# Nanobody substitutions against L-dopachrome isomerase

The binder covers parts of two helices and their adjoining loops on L-dopachrome isomerase from Desulfatibacillum, a surface that mixes nonpolar, polar and charged side chains. All structures and binding effects described here are computational predictions, not measurements.

Target sequence: MPLIKIETNQAISEPARQGVMEKASAFVANLFGKTEQYVMVTLEPGKDMMFGATTGPTAQVTIKKIGLDAEKCSEYAKAVCDFLQQELDVPPDRVFAAFEDVNPKQLGWNGKTFG

Starting nanobody: QVQLQESGGGTVQPGGSLKLSCSAAPETFYRLHTVGWFRQAPGQEREFVAGISLVLDKTYYADSVKGRFTISRDNAMNAVYLQMNSVKAEDTAVYYCAAELRNPRGFRPEDFDYWGQGTQVTVSS

Predicted structure:
């Protein structure tokens, strides 16, 4: 059950946004070996962002997942960087990827928790 | 599974204009990242003409066509156009539409996975 939020200053044309979200959902599902059933994507293009005191292309990605393996986050961060470069032309050295392991008792869906 | 349809080719006089179209099914078009136009004259390799990122809304042109050709998109028609103005004899070629689902590494033919069948443009007096 992963949640991915992508914040970027890159503009994404309005007609292409659904396609980008679909690719992000499939990317995250594949990254964690999950189906897309409980994958949520939030896409926030065109944000006012600065990194390293410059306004060139940049992105922040937050991934929340039950049972996230902290030992694999370096691998996940590389995959996230590749995805953002391939989709949004954001260079890897201007990406923050933050990973949060979620307690299943603290994540609700359909009026219940997963724990 | 990406199928591209070119149209608009034909014969045009030097200095004239022609508009090429590349379309795909709606369920395919919204997933395309980049569409490019390439051309191939007899005995020559396929060469880049113009490209557009449908995701980033950026356009790219080969030096030989800058100022004469314009690439654009029409989301309602699920199409990309190449407006060819001030055409020259050297523009005579088969023009191919190509597409990629991701930001391509470059604008070489090998950077694009999906291709149309081509449309002939002939510049003659």
């Amino acid at each position: 059950m992963p949640l991915i939020k992508i914040e970027t200053n890159q503009a994404i044309s309005e007609p292409a946004r659904q396609g980008v979200m679909e690719k992000a959902s499939a990317f995250v599902a594949n990254l964690f070996g999950k189906t897309e059933q409980y994958v949520m994507v939030t896409l926030e293009p065109g944000k006012d962002m600065m990194f390293g005191a410059t306004t060139g292309p940049t992105a922040q990605v937050t991934i929340k997942k039950i049972g996230l393996d902290a030992e694999k986050c370096s691998e996940y961060a590389k995959a996230v960087c590749d995805f953002l470069q391939q989709e949004l032309d954001v260079p890897p050295d201007r990406v923050f990827a933050a990973f949060e392991d979620v307690n299943p008792k603290q994540l609700g869906w359909n009026g219940k928790t997963f724990g | 599974q990406v199928q591209l349809q070119e149209s608009g080719g034909g014969t045009v006089q030097p200095g004239g204009s022609l508009k090429l179209s590349c379309s795909a099914a709606p369920e395919t078009f919204y997933r395309l990242h980049t569409v490019g136009w390439f051309r191939q004259a007899p005995g020559q390799e396929r060469e880049f003409v113009a490209g557009i990122s449908l995701v980033l809304d950026k356009t790219y042109y080969a030096d030989s066509v800058k100022g004469r050709f314009t690439i654009s998109r029409d989301n309602a028609m699920n199409a990309v156009y190449l407006q060819m103005n001030s055409v020259k004899a050297e523009d005579t070629a088969v023009y191919y539409c190509a597409a990629e689902l991701r930001n391509p590494r470059g604008f070489r033919p090998e950077d694009f996975d999906y291709w149309g069948q081509g449309t002939q443009v002939t510049v003659s007096s």

Numbering runs sequentially along each chain, without an antibody scheme. In the binder's CDR1, Y30 lies against target Q18, G19 and E22, while R31 and H33 hydrogen-bond to target K23 and E87, respectively. In CDR2, L54 and V55 hydrogen-bond to target S13, and L56 rests on target L88. CDR3 residues L101, R102 and N103 reach target K23, Q86 and D89, and framework residues R73 and N75 meet target S13 and P15.

Every substitution is in the binder. Each candidate is built from and compared with the parent sequence, meaning the best design so far.

## Candidate 1: L54I

L54I on the target: probable impairment of predicted binding. L54 hydrogen-bonds through its backbone to target S13, and the variant has no reliable bound pose. Isoleucine offers the same backbone groups but branches closer to the main chain, which may disturb the loop shape that presents them. L54 stays.

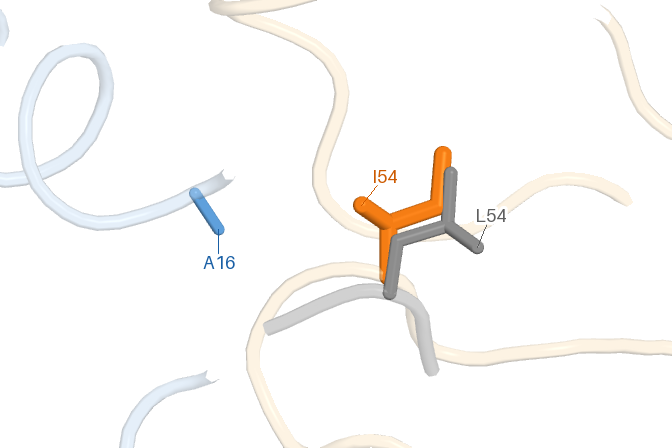
L54I near target A16, with the old side chain in gray, the new one in orange and the target in blue. Dashes in these pictures mark polar contacts in a single prediction; some don't hold up in repeat predictions, and the text doesn't count them.

## Candidate 2: L56K + N103I

The predicted effect of L56K + N103I on binding is strongly detrimental. In the parent sequence, L56 touches target L88, and N103 hydrogen-bonds to target Q86 and D89. The variant cannot be placed with confidence. Lysine brings a charge to a nonpolar contact and isoleucine removes a polar amide, but their effects cannot be separated. Neither is kept.

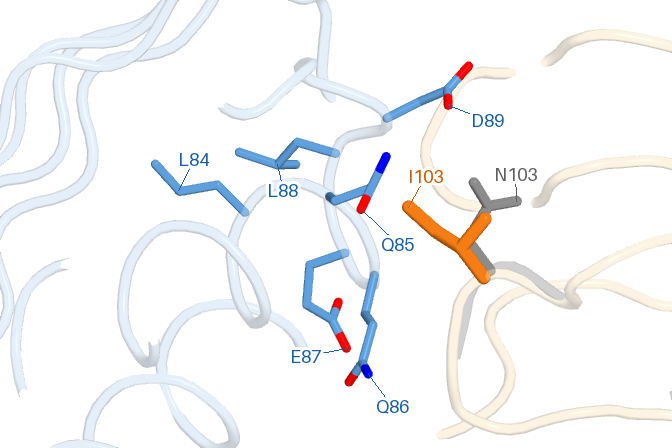
N103I laid onto the parent's pose, beside target L84 through D89.

## Candidate 3: L56Q

In the L56Q variant, predicted recognition of the target is far poorer than in the parent sequence. No dependable pose emerges. Glutamine is close to leucine in size but ends in an amide that is costly to strip of water, suggesting that the contact with target L88 needs a nonpolar partner. L56 is retained.

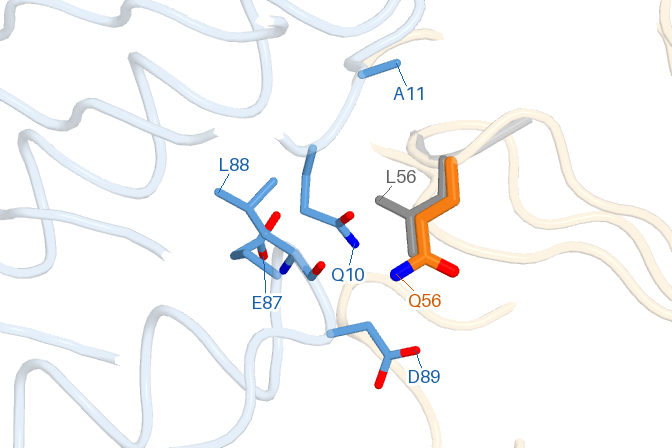
L56Q overlaid on the parent's pose, with target Q10, A11, L88 and D89.

## Candidate 4: Y30W

The binder with Y30W is expected to bind much less avidly than the parent sequence. Y30 lies along target Q18, G19 and E22 and hydrogen-bonds to E22, whereas the variant's placement is uncertain. Tryptophan is also aromatic, but its wider ring system and differently placed donor may fit this helix poorly. The substitution is dropped.

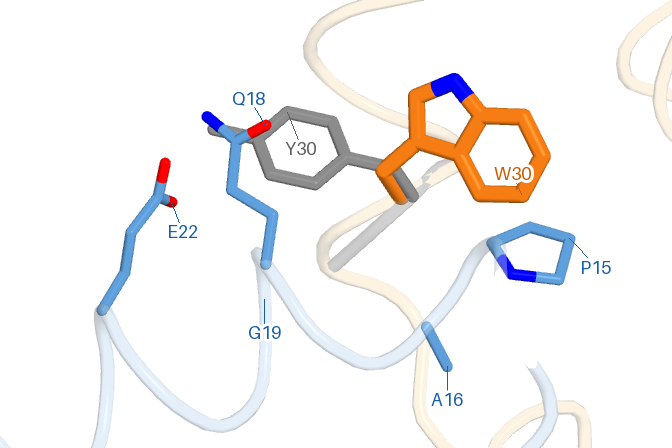
Y30W beside target Q18, G19 and E22.

## Candidate 5: V55A

V55A on the target: probable impairment, and a large one in the prediction. V55 shares a main-chain hydrogen bond with target S13 and nestles against target A16 and V20. Alanine lacks two of valine's methyl groups and may leave that nonpolar patch underfilled, though there is no trustworthy pose to confirm it. V55 stays.

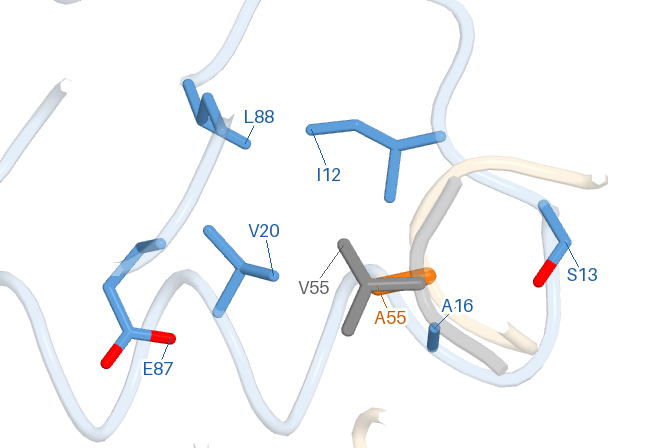
V55A among target I12, S13, A16 and V20.

## Candidate 6: V55S

The computed effect of V55S on binding is severely detrimental, and the bound arrangement is again unresolved. Serine could in principle keep the backbone bond to target S13. However, it is smaller than valine and polar, so it probably makes a poor partner for target A16 and V20. The parent sequence is unchanged.

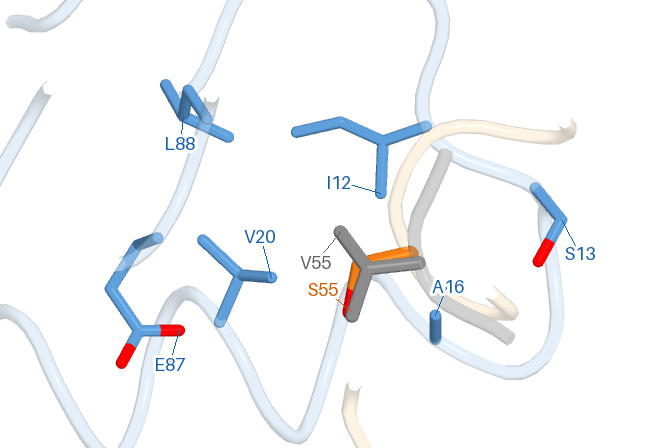
V55S with target S13, A16, V20 and L88.

## Candidate 7: Y30L + V55G

In the Y30L + V55G variant, modelled recognition is far poorer than in the parent sequence, with no convincing pose. Leucine cannot supply tyrosine's side-chain hydrogen bond to target E22. Glycine leaves nothing to cover target A16 and V20 and may loosen CDR2. Either change could be responsible, and both are discarded.

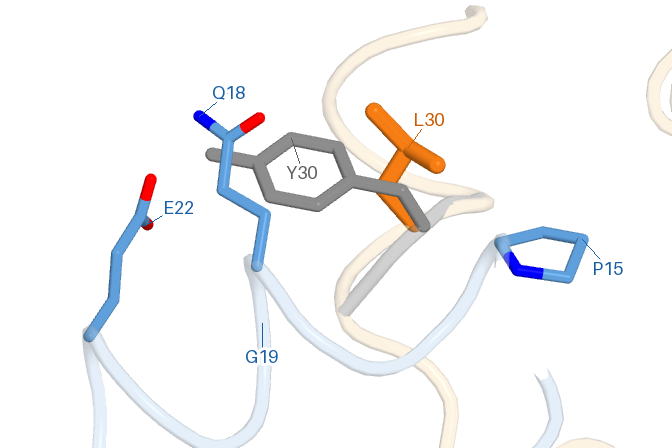
Y30L laid onto the parent's pose, near target P15, Q18, G19 and E22.

## Candidate 8: R102S

The binder with R102S is predicted to bind about as avidly as the parent sequence. R102 leans on target Q86, while the much shorter serine only grazes target Q86 and E87. Arginine's packing and positive charge therefore seem dispensable in this background. With no clear gain, R102 remains.

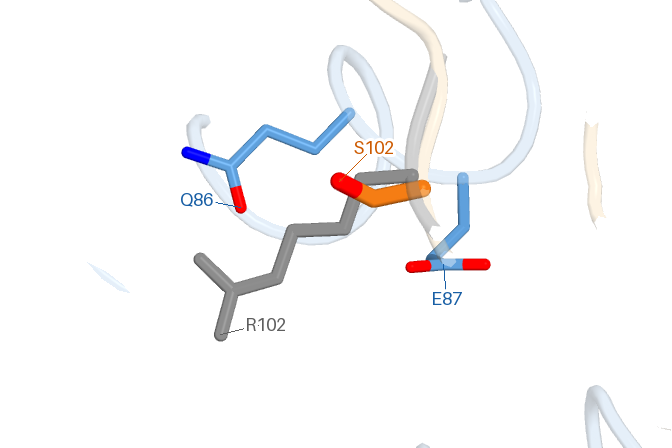
R102S next to target Q86 and E87.

## Candidate 9: R102D

R102D on the target: probable severe impairment of computed binding. Where arginine rests on target Q86, aspartate gives no reliable placement. Since serine is tolerated, losing the positive charge is unlikely to be the whole cause. Repulsion between the new carboxylate and target E87 is a plausible addition. The candidate is set aside.

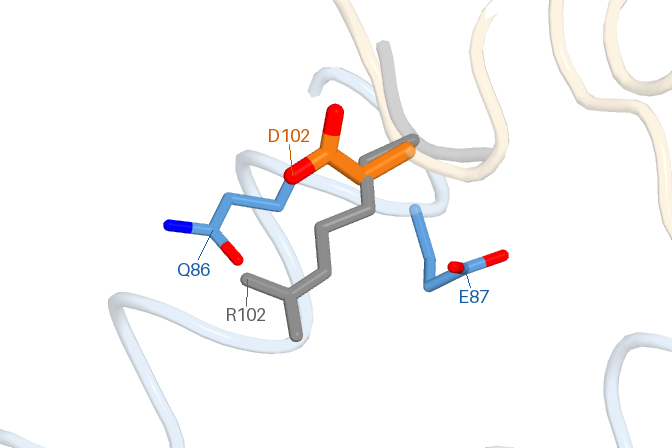
R102D superimposed on the parent's pose, with target Q86 and E87.

## Candidate 10: Y30I + V55T

The predicted effect of Y30I + V55T on binding is detrimental, and the variant's contacts are uncertain. Isoleucine gives up the ring and hydroxyl that meet target E22. Threonine keeps valine's shape but brings a hydroxyl to the position facing target A16 and V20. The cost cannot be assigned to either alone, and neither carries forward.

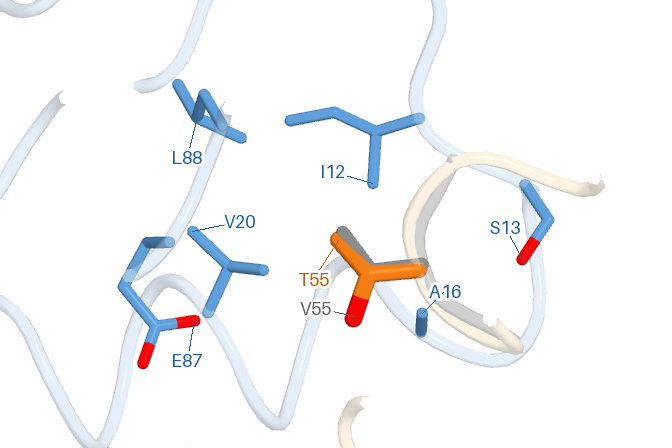
V55T near target I12, S13, A16 and V20.

## Candidate 11: L56F + N103L

In the L56F + N103L variant, predicted recognition is improved over the parent sequence. F56 keeps the contact with target L88 and extends it to D89. L103 preserves the main-chain bond to target Q86, but trades asparagine's packing there and its hydrogen bond to target D89 for packing against D89. Elsewhere, binder R73 gains contact with target P15, and binder Y30 loses contact with target Q18.

Broader nonpolar coverage around target L88 and D89 may explain the gain, although neither substitution can be credited separately. Both enter the parent sequence.

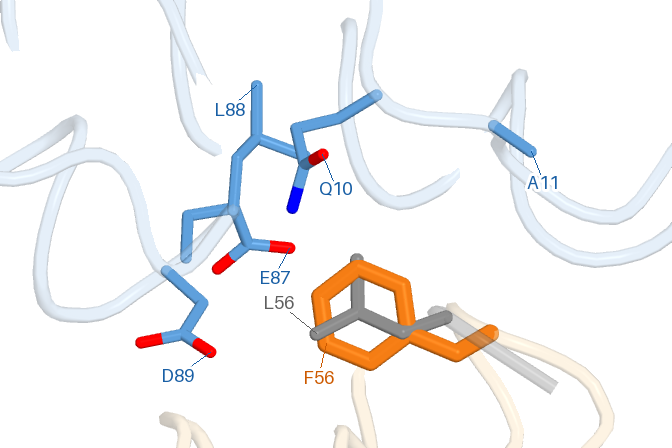
L56F beside target Q10, A11, L88 and D89.

## Candidate 12: F56Y

The binder with F56Y is expected to bind far less avidly than the new parent sequence. Tyrosine adds only a hydroxyl to the ring that lies on target L88 and D89, yet no credible pose remains. That group may be crowded or buried without a partner, in keeping with the poor result for polar glutamine here. F56 stays.

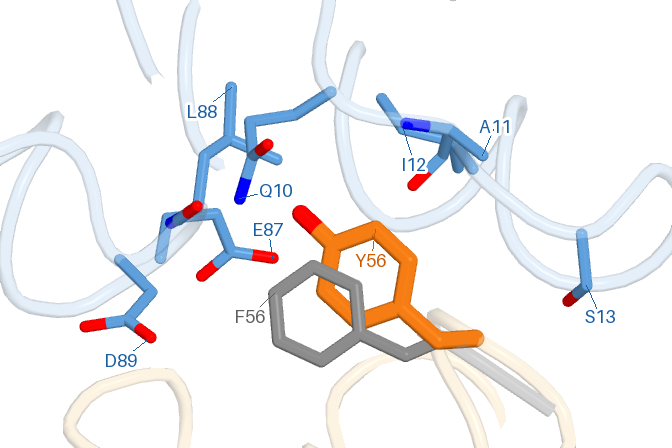
F56Y laid onto the parent's pose, among target Q10 through S13 and E87 through D89.

## Candidate 13: R31L

R31L on the target: probable improvement in predicted binding. R31 contributes only a backbone hydrogen bond to target K23. Leucine keeps that bond and also settles against target G19 and K23. A compact nonpolar group likely suits the exposed helix surface at glycine and the hydrocarbon stem of lysine, and removing a positive charge near that lysine may help too. R31L joins the parent sequence.

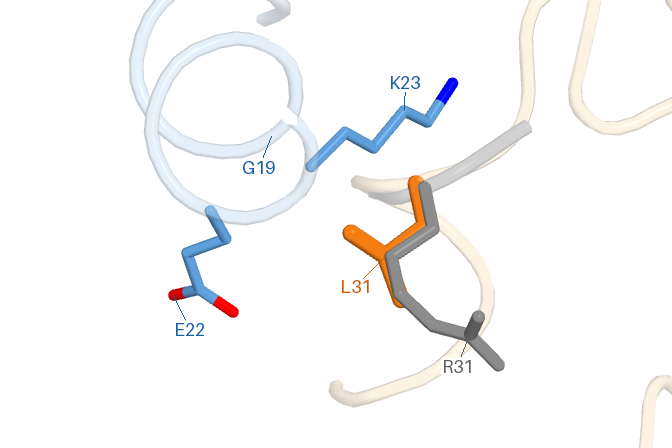
R31L with target G19, E22 and K23.

## Candidate 14: K58R

The computed effect of K58R on binding is essentially neutral. Neither lysine nor arginine at this CDR2 position makes a lasting contact with the target, and the charge is conserved, so the interface probably changes little. K58 is kept.

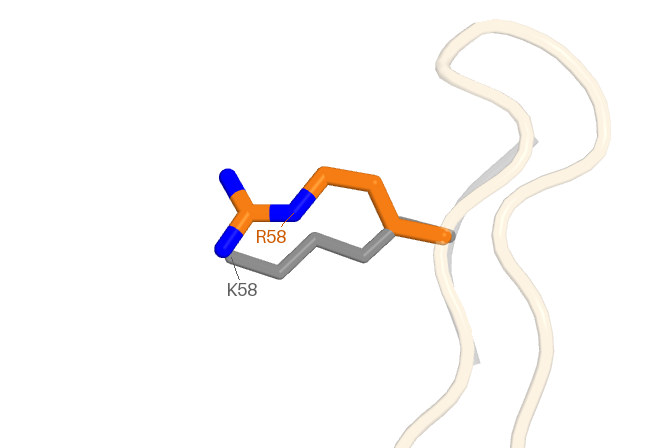
K58R, with no target residue close enough to be drawn.

## Candidate 15: R102N

In the R102N variant, predicted recognition is much poorer than in the parent sequence. Arginine's packing against target Q86 gives way to glancing contact with Q86 and E87. Serine shows the same pattern without a penalty in candidate 8, albeit in an earlier parent, so the contacts do not explain this result. R102 remains.

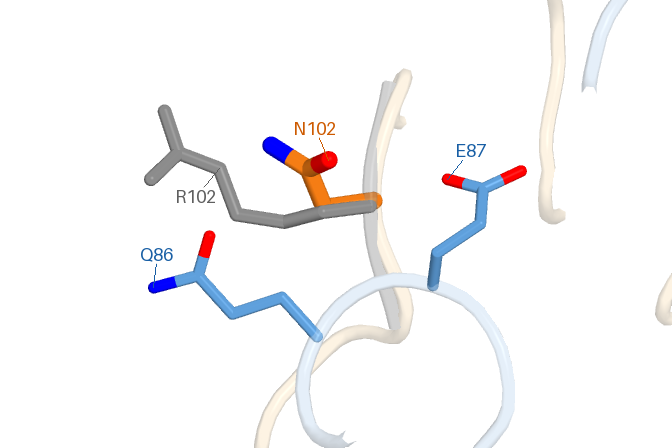
R102N beside target Q86 and E87.

## Candidate 16: Y30H + V55Q

The binder with Y30H + V55Q is predicted to bind far less avidly than the parent sequence. In the current parent, Y30 again touches target Q18 as well as G19 and E22. Histidine loses G19 but keeps the other two, including the hydrogen bond to E22.

V55 now rests on target I12. Glutamine loses that contact, keeps the main-chain bond to target S13, and reaches target E87, touching it and hydrogen-bonding to its backbone. Binder H33 meanwhile stops packing against E87. The added bond apparently does not repay the lost packing, though the two substitutions are not separated. Both are dropped.

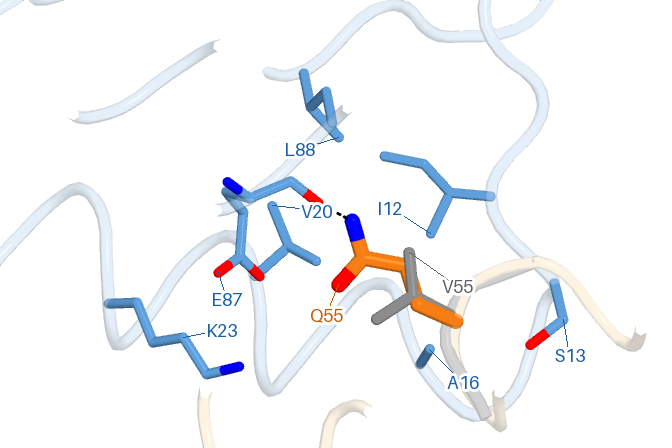
V55Q among target I12, S13, V20 and E87.

## Candidate 17: Y30R

Y30R on the target: probable improvement in modelled binding. Arginine keeps contact with target Q18 and E22, gives up G19, and replaces tyrosine's hydrogen bond to E22 with a salt bridge. Binder L31 also gains contact with target E22. The long, flexible side chain seems able to lie along the helix while pairing its charge with the glutamate. Y30R is carried forward.

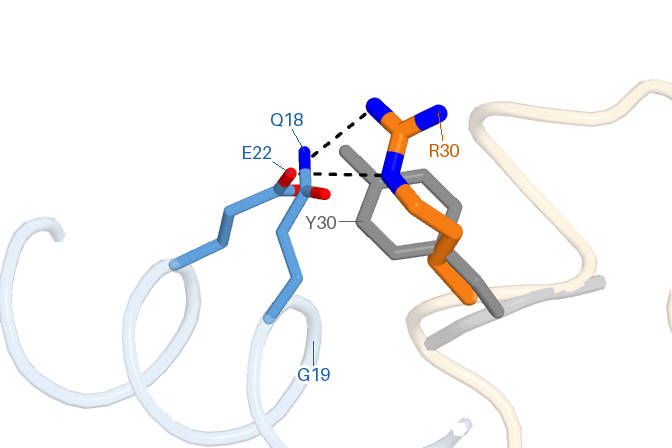
Y30R next to target Q18, G19 and E22.

## Candidate 18: L54K + R102M

The predicted effect of L54K + R102M on binding is strongly detrimental. In the parent sequence, the L54 backbone bonds to target S13 and R102 lies against target Q86. The pair adds a charge to CDR2 and removes one from CDR3, but without a dependable pose or either single variant, the cause stays open. Neither is adopted.

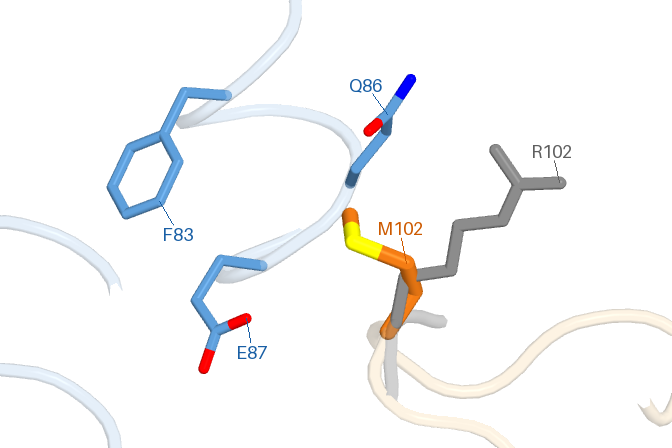
R102M overlaid on the parent's pose, with target F83, Q86 and E87.

## The resulting design

The best design overall is candidate 17, which carries Y30R + R31L + L56F + N103L. Its predicted binding is far better than that of the starting nanobody, and its interface is modelled with moderate confidence.

Final sequence: QVQLQESGGGTVQPGGSLKLSCSAAPETFRLLHTVGWFRQAPGQEREFVAGISLVFDKTYYADSVKGRFTISRDNAMNAVYLQMNSVKAEDTAVYYCAAELRLPRGFRPEDFDYWGQGTQVTVSS

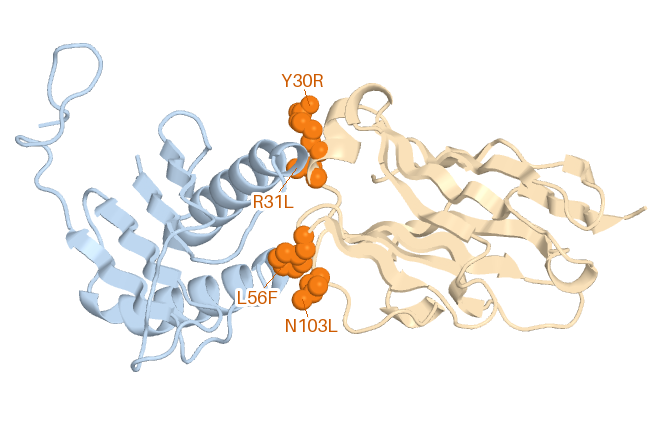
The whole final complex, with the target in pale blue, the binder in pale orange and the side chains that differ from the start as orange spheres.

## What this target wants from a binder

Along the target helix bearing G19, E22 and K23, the predictions favor arginine at binder position 30 to pair with E22, and leucine at 31 to cover the neighboring surface. Around target L88 and D89, they favor nonpolar side chains at binder positions 56 and 103, with phenylalanine and leucine supported as a pair.

Hydrogen bonds from the binder's backbone support the rest of the modelled interface: L54 and V55 to target S13, L31 and L101 to target K23, and L103 to target Q86. Leucine at 54 and valine at 55 remain the preferred side chains, and nothing tried at 102 improves on arginine. Binder H33, R73 and N75 also make contacts, but their side-chain preferences are untested.

The predictions disfavor tryptophan at binder position 30, isoleucine at 54, smaller side chains at 55, polar groups at 56, and aspartate or asparagine at 102. Polar replacements of similar or greater size at 55 also look unfavorable, though that evidence comes only from paired substitutions.